Client: What surface does the binder cover on this target, a polymer-forming protein from Micrococcales?

Consultant: A patch made mostly of loops, with several arginines and exposed aromatic rings. The structures and binding effects here all come from prediction, not laboratory measurement.

Client: The target sequence is: MSRSLLATLATAALLGSTMALTALPAHADEITCRGSIGARTIDGSINVPPGATCTLTGTYVKGNVFVRSGSTLTADRAYVEGSVQAQGHRSVVVRNATTVKGDVQLENGRTATLTRSSVGGSLQSKANSGAQSTTFTQVKGDVQYFSNRAAVTISRNTIDGNLQCKSNNPAPTGTGNTVSGNKEDQCRRL

The starting binder, 66 residues long, is: MFKYDKSPLNEKQKKLLKELKKLYDKGKPPSDDEYLKLADKYGAKDDKGGNYARFLAIIEKEKRNK

The predicted pose of the binder on its target:
């Protein structure tokens, strides 16, 4: 029985039908975004469904942001406690003091742009068919560009982990990156 | 915490950050090129632009901790 519910402080591990002490909120639900969300707190995750366009402006998201096939996310002055996970996306834009505390994962999509933003985990861009750009952005984890098939630009970033670029065609370009770990493979001189 | 920018801000960086906050609060954050020129104007020595994201993160953190 999910409700959760049982004892004093919230139980972080379980859901139930009813719970006695405290229950995890039943806010594990995704909100669907097909338009614009302004400066408010989303107590959960955001789903950008196939083909939709979602714009987050000043939005605080406690969960993840999922970007589905053919869809578009623009995050502007947003704060995401979780990760941004895009699969088959048309476009992902992360800009203007946006923070993603988790990872930014961009796989099998078209375009992506990160600029003037912060990523608390890793930035992973794999098998994308459109232009990829990361500029003036700080990343605490690794920055990885693998098997992308259009221009990749990586300039003026601060990266605490490694900068890893493999099998991209054309090879990534850019300058001015400060990397605490290693600059590897195709990105050895960026 | 980001490894490269753990040092305390010097006086020139503090002045730059204060100006950036004014522009940010007015909804007019500088473009990348405008930021580089602004940093140079204040003598903050950020020719690679590596501190721009750090300063924006500070501004956002201050707004959220009110």
């Amino acid at each position: 029985m999910s409700r959760s519910l049982l004892a004093t402080l919230a139980t972080a591990a379980l859901l139930g039908s009813t719970m006695a002490l405290t229950a995890l909120p039943a806010h594990a639900d995704e909100i669907t975004c097909r338009g614009s969300i302004g400066a408010r707190t989303i107590d959960g995750s955001i789903n950008v469904p196939p083909g939709a366009t979602c714009t987050l402006t000043g939005t605080y998201v406690k969960g993840n942001v999922f970007v589905r096939s053919g869809s578009t996310l623009t995050a502007d002055r947003a704060y995401v406690e979780g990760s941004v996970q895009a699969q088959g996306h048309r476009s992902v834009v992360v800009r203007n003091a946006t923070t993603v505390k988790g990872d930014v994962q961009l796989e099998n999509g078209r375009t992506a742009t990160l600029t003037r933003s912060s990523v608390g985990g890793s930035l992973q861009s794999k098998a994308n068919s459109g232009a990829q750009s990361t500029t003036f952005t700080q990343v605490k984890g690794d920055v990885q560009y693998f098997s992308n098939r259009a221009a990749v630009t990586i300039s003026r970033n601060t990266i605490d982990g490694n900068l890893q670029c493999k099998s991209n065609n054309p090879a990534p370009t850019g300058t001015g990156n400060t990397v605490s770990g290693n600059k590897e493979d195709q990105c050895r001189r960026l | 915490m980001f490894k490269y920018d753990k040092s305390p801000l010097n006086e020139k960086q503090k002045k730059l950050l204060k100006e950036l906050k004014k522009l940010y609060d007015k909804g007019k954050p500088p473009s990348d090129d405008e930021y580089l020129k602004l940093a140079d104007k204040y003598g903050a020595k950020d020719d690679k632009g590596g501190n721009y994201a750090r300063f924006l993160a500070i501004i956002e953190k201050e707004k959220r901790n009110k």

The first variant changes the binder's aspartate 32 to asparagine and glycine 50 to arginine. Asp32 forms a salt bridge with the target's Arg116 and touches Phe136; Gly50 grazes Arg156 and Thr158. What happens?

Consultant: Predicted binding is much weaker, with no reliable placement on the target. Losing an acid and adding a base near target arginines could both hurt.

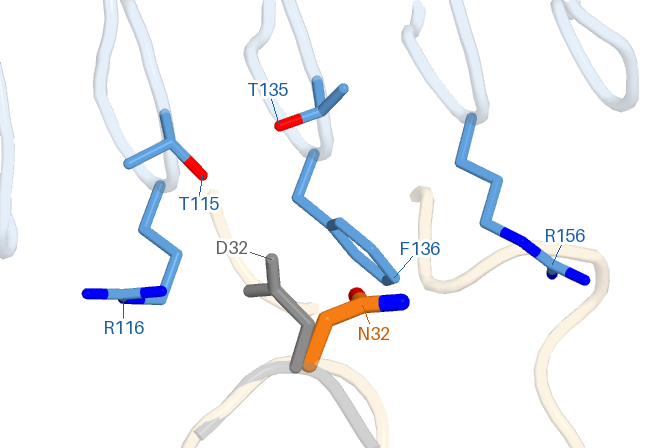
Aspartate 32 to asparagine, overlaid on the earlier pose near Arg116 and Phe136, with the old side chain gray, the new orange and target residues blue. In every panel, a dashed line is a polar contact in that particular model; the text counts only contacts that most of the models share.

Client: What about glycine 49 to leucine? This loop residue brushes the target's Phe136 and Arg156.

Consultant: Computed binding goes down sharply, and the pose is uncertain. The loop may need glycine's flexibility or small size.

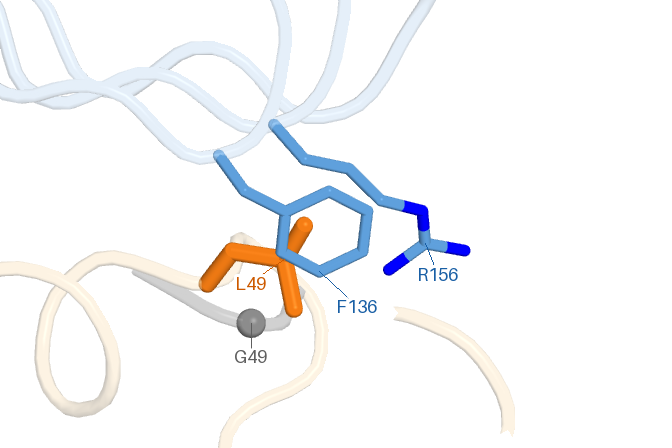
Glycine 49 to leucine, overlaid on the earlier pose near Phe136 and Arg156.

Client: And alanine 39 to valine, in helix 2, with no stable target contact?

Consultant: This is a better predicted binder and becomes the running best. Val39 makes no stable contact either, but the binder's Glu60 now meets the target's Ala97 while the binder's Tyr24 leaves it. Valine perhaps adjusts how the helices pack.

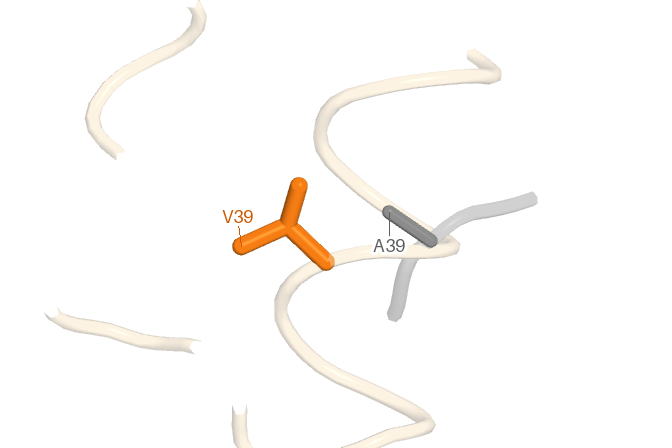
Alanine 39 to valine, with no target residue close enough to draw.

Client: Next come leucine 36 to methionine and lysine 48 to arginine. Leu36 lies against the target's Phe136 and Arg156; Lys48 touches Gly176 and hydrogen-bonds to Arg156 through its backbone.

Consultant: The variant is predicted to bind more weakly. Met36 keeps only Phe136, and Arg48 trades its contacts for a hydrogen bond to the target's Thr178. Both let go of Arg156, which may explain the drop.

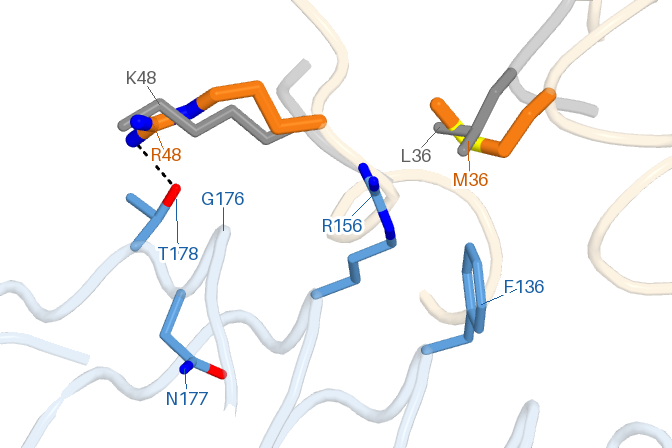
Leucine 36 to methionine and lysine 48 to arginine, near Phe136, Arg156 and Thr178.

Client: How does glycine 49 to phenylalanine fare, beside the target's Phe136 and Arg156?

Consultant: It is a far poorer predicted binder. The ring reaches the target's Arg156 and Gly176, but the binder's Lys48 loses both. As with leucine, bulk here seems to disrupt the loop.

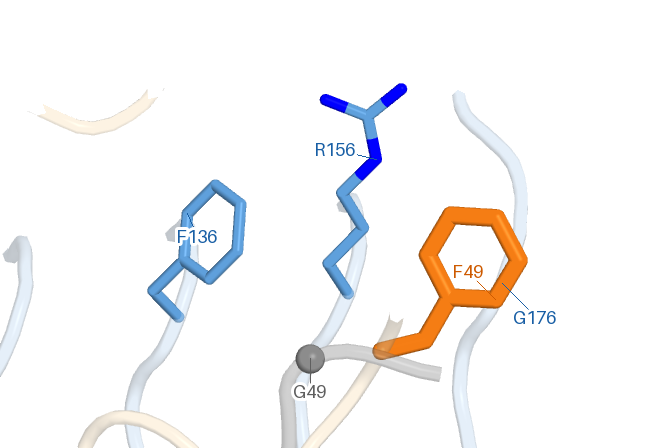
Glycine 49 to phenylalanine, near Phe136, Arg156 and Gly176.

Client: Take glutamate 60 to alanine with arginine 64 to methionine, in helix 3. Glu60 salt-bridges the target's Arg77 and touches Ala97; Arg64 rests on the target's Tyr60 and Tyr79.

Consultant: Computed binding goes down steeply, leaving no trustworthy pose. The pair removes a salt bridge and an arginine suited to aromatic rings, and either might be responsible.

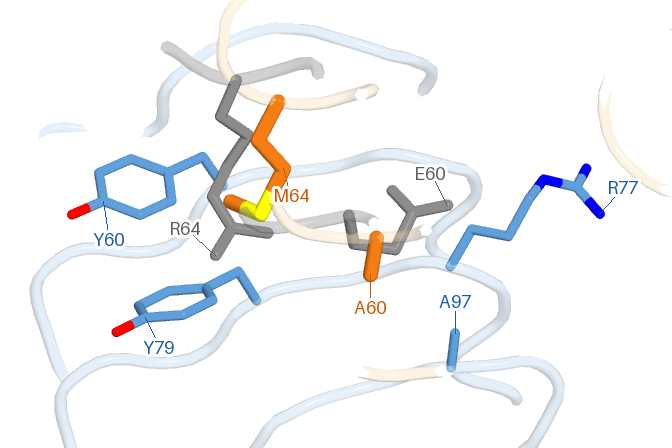
Glutamate 60 to alanine and arginine 64 to methionine, near the target's Tyr60, Arg77 and Tyr79.

Client: And lysine 6 to alanine with tyrosine 35 to leucine? Lys6 has no lasting target contact, and Tyr35 just skims the target's Phe136.

Consultant: Predicted binding is far weaker, and the binder finds no dependable position. Such sparse contacts don't explain that; an effect on the binder's fold is possible.

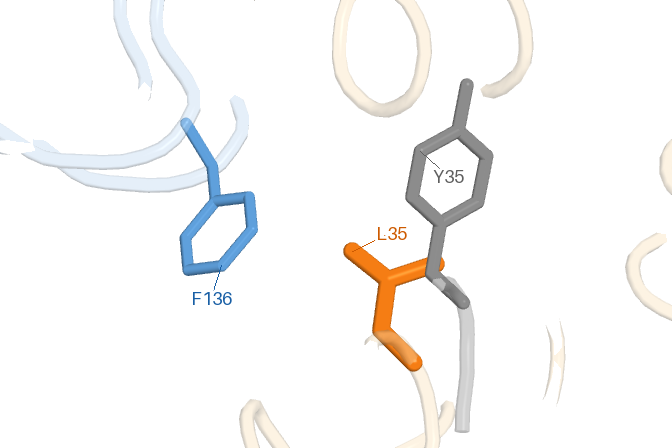
Tyrosine 35 to leucine, near Phe136.

Client: What of tyrosine 24 to lysine, in helix 1? The ring leans on the target's Arg77.

Consultant: Computed binding is essentially unchanged, so the running best stays. Lys24 has no regular partner, suggesting the ring's contact adds little in this design.

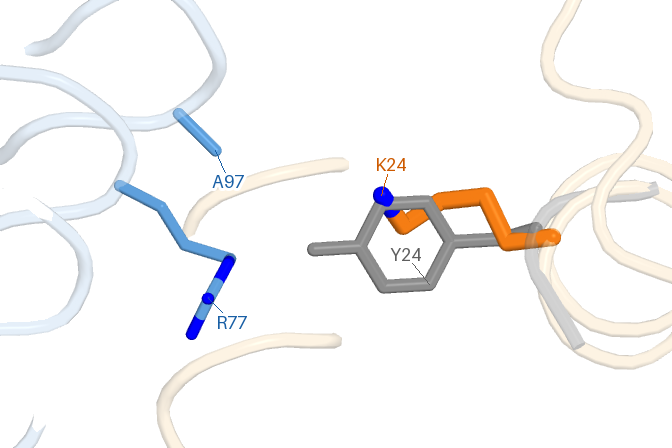
Tyrosine 24 to lysine, near Arg77 and Ala97.

Client: Now glycine 50 to tyrosine with glutamate 60 to serine. In the running best, Gly50's backbone hydrogen-bonds to the target's Thr158, and Glu60 holds Arg77 and Ala97.

Consultant: This variant is predicted to bind much more weakly. Tyr50 makes no stable contact, Ser60 only brushes Ala97, and the binder's Lys48 releases the target's Arg156 and Gly176. A distorted loop, the missing salt bridge or both could be the cause.

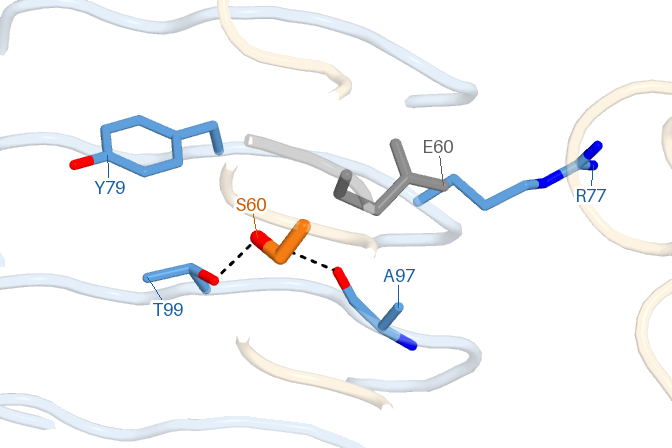
Glutamate 60 to serine, near Arg77 and Ala97.

Client: And proline 30 to tryptophan? This loop proline lightly touches the target's Arg116.

Consultant: Computed binding goes down a long way. Trp30 merely grazes the target's Arg77, while the binder's Leu36 loses Phe136 and its Lys48 loses the bond to Arg156. Proline's rigidity may help position helix 2.

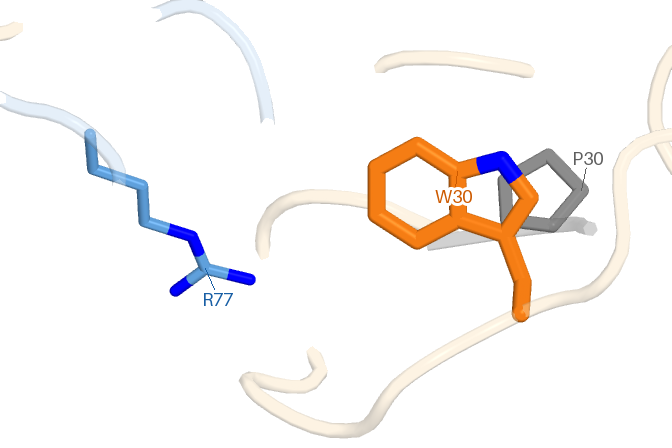
Proline 30 to tryptophan near Arg77, with the old binder overlaid on the new pose.

Client: What about tyrosine 4 to leucine with serine 7 to glutamate? Neither holds a target contact in the running best.

Consultant: Predicted binding is stronger, and both substitutions join Val39 in the running best. Leu4 settles against the target's Thr158, Glu7 stays free, and the binder's Tyr24 gains a hydrogen bond to the target's Asn96. Leucine may suit threonine's methyl group, though neither substitution can be credited alone.

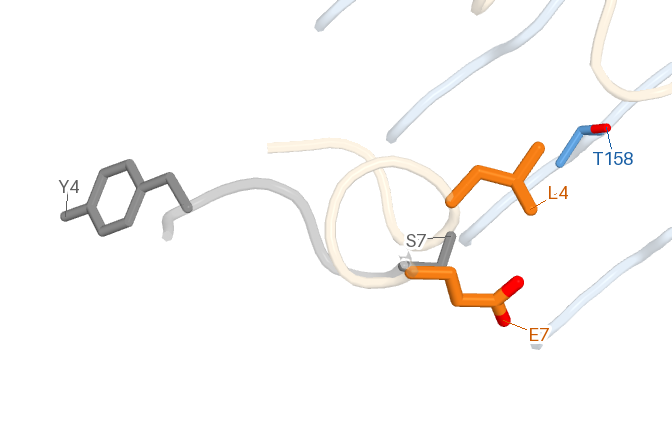
Tyrosine 4 to leucine and serine 7 to glutamate near Thr158, with the old binder overlaid on the new pose.

Client: Then methionine 1 to tyrosine with phenylalanine 2 to histidine? Met1's backbone hydrogen-bonds to the target's Lys140, and Phe2 nestles among Ser118, Val119, Gln138, Val139 and Lys140.

Consultant: The result is a poorer predicted binder. Neither new residue holds the target, and the binder's Lys3 loses its backbone bond to the target's Asp160. Despite some new contacts elsewhere, the tail seems to come loose, perhaps because histidine is too polar for that niche.

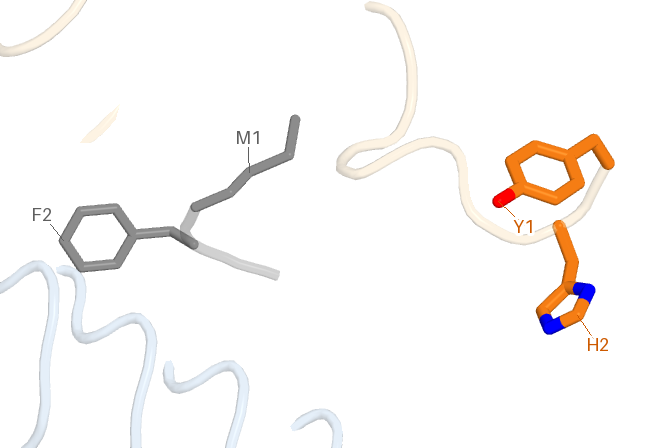
Methionine 1 to tyrosine and phenylalanine 2 to histidine, with the old binder overlaid on the new pose and no target residue close enough to draw.

Client: How about glutamate 60 to arginine, where the acid meets the target's Arg77 and Ala97?

Consultant: Predicted binding is much weaker. Arg60 hydrogen-bonds to Ala97's backbone, but the salt bridge is gone. All the variants lacking this acid fare badly, suggesting that Arg77 needs a negative partner.

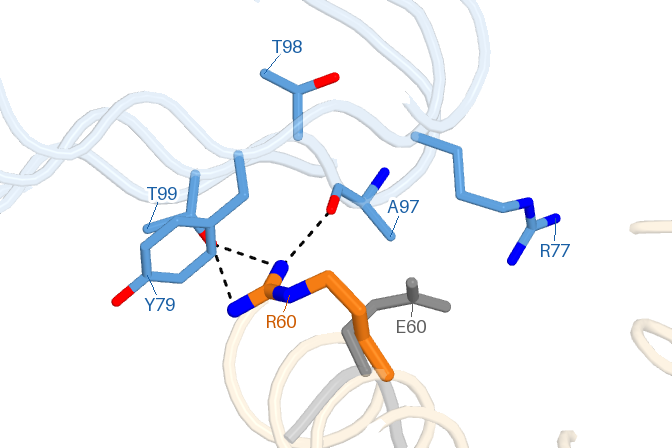
Glutamate 60 to arginine, near Arg77 and Ala97.

Client: And alanine 53 to valine? Its methyl sits against the target's Thr137 and Gln138.

Consultant: Computed binding goes down heavily. Val53 touches the target's Arg116, Ser117 and Gln138, while the binder's Lys48 and Gly50 lose their backbone bonds to the target. The branched side chain probably crowds a tight spot.

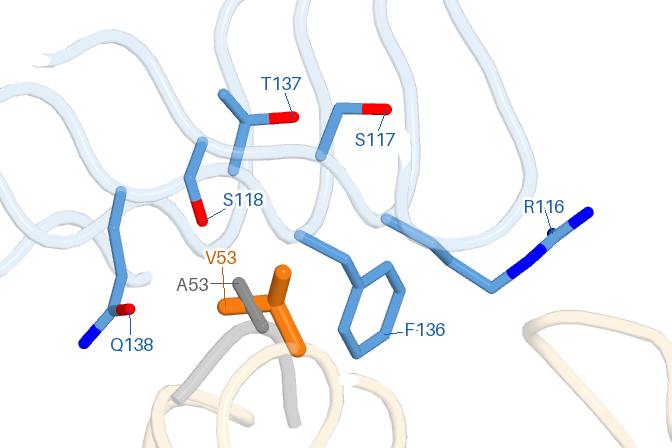
Alanine 53 to valine, near Arg116, Ser117, Thr137 and Gln138.

Client: Consider tyrosine 24 to phenylalanine with leucine 56 to glutamine. Tyr24 touches the target's Arg77 and bonds to Asn96; Leu56 covers Ala97 and Arg116.

Consultant: That makes a much poorer predicted binder. Phe24 loses its contacts, Gln56 keeps only Ala97, and the binder's Glu60 loses its salt bridge. Since lysine is tolerated at 24, I suspect the polar Gln56, but that earlier design lacks the Asn96 bond, so the blame is uncertain.

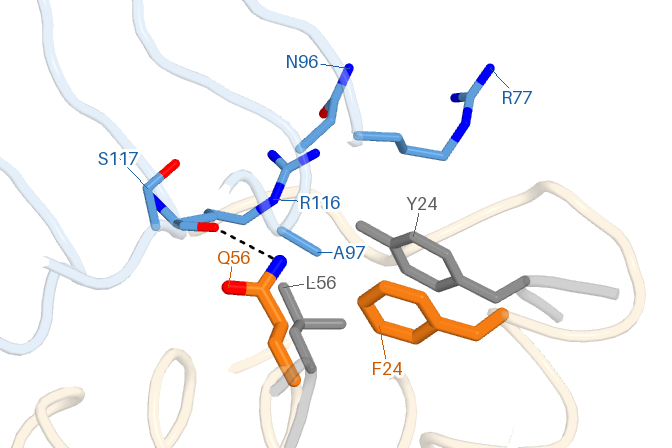
Tyrosine 24 to phenylalanine and leucine 56 to glutamine, near Arg77, Asn96, Ala97 and Arg116.

Client: What does tyrosine 52 to glutamine do? The ring lies against the target's Arg116 and Phe136.

Consultant: The variant is predicted to bind far more weakly. Gln52 retains only Arg116, and the binder's Asp47 loses its backbone bond to the target's Arg156. An aromatic face likely suits both arginine and phenylalanine better than an amide does.

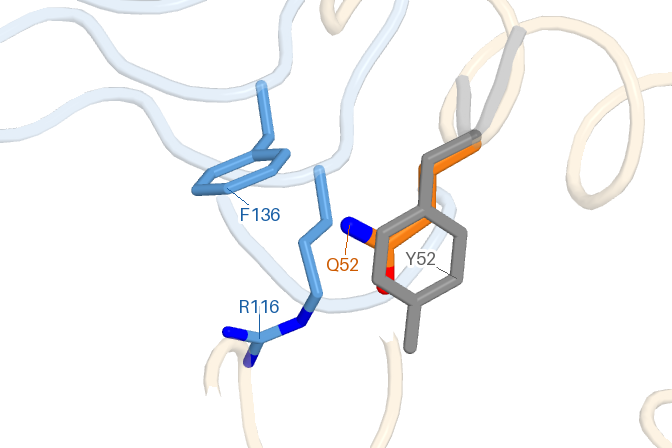
Tyrosine 52 to glutamine, near Arg116 and Phe136.

Client: And alanine 53 to glutamate, against the target's Thr137 and Gln138?

Consultant: Predicted binding is far weaker. Glu53 hydrogen-bonds to the target's Ser118 and touches Ala97 and Ser117, but the pose shifts, costing contacts at the binder's Phe2, Lys3 and Asp32. Like valine, it appears too large.

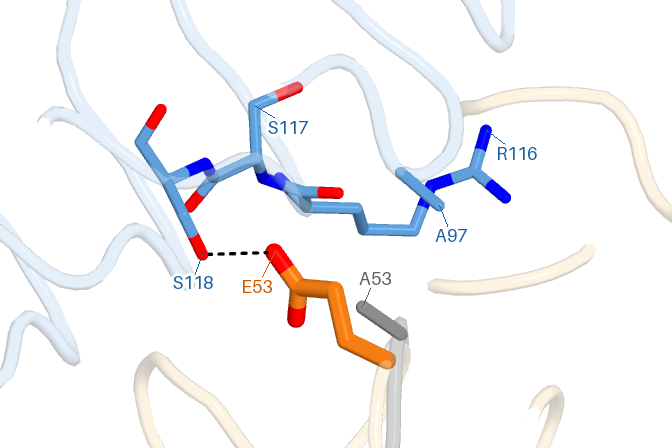
Alanine 53 to glutamate near Ala97, Ser117 and Ser118, with the old binder overlaid on the new pose.

Client: Which design is best overall?

Consultant: The one combining alanine 39 to valine, tyrosine 4 to leucine and serine 7 to glutamate. It is a far better predicted binder than the start, with a confidently modelled interface.

Its sequence is: MFKLDKEPLNEKQKKLLKELKKLYDKGKPPSDDEYLKLVDKYGAKDDKGGNYARFLAIIEKEKRNK

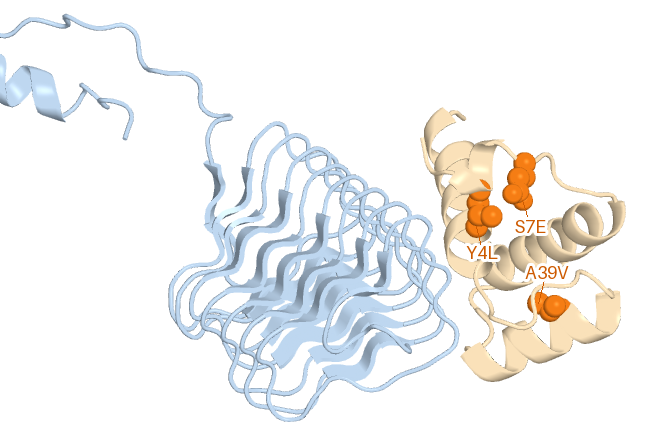
The final complex, with the target pale blue, the binder pale orange and side chains differing from the start as orange spheres.

Client: So what does this target want from a binder?

Consultant: The predictions favor an acid at binder position 60 facing the target's Arg77, an aromatic ring at 52 against Arg116 and Phe136, and little alanine at 53. They favor keeping the binder's Gly49 and Pro30, along with its backbone hydrogen bonds to the target's Arg156 and Thr158, and Val39 away from the interface.

On evidence from paired substitutions only, they also favor the binder's Asp32 opposite the target's Arg116, Arg64 on the target's tyrosines, glycine at 50, Glu7, and hydrophobic Phe2, Leu4, Leu36 and Leu56. They disfavor bulk at 49 or 53, a positive charge at 60, and new contacts gained at the expense of the loop's backbone bonds.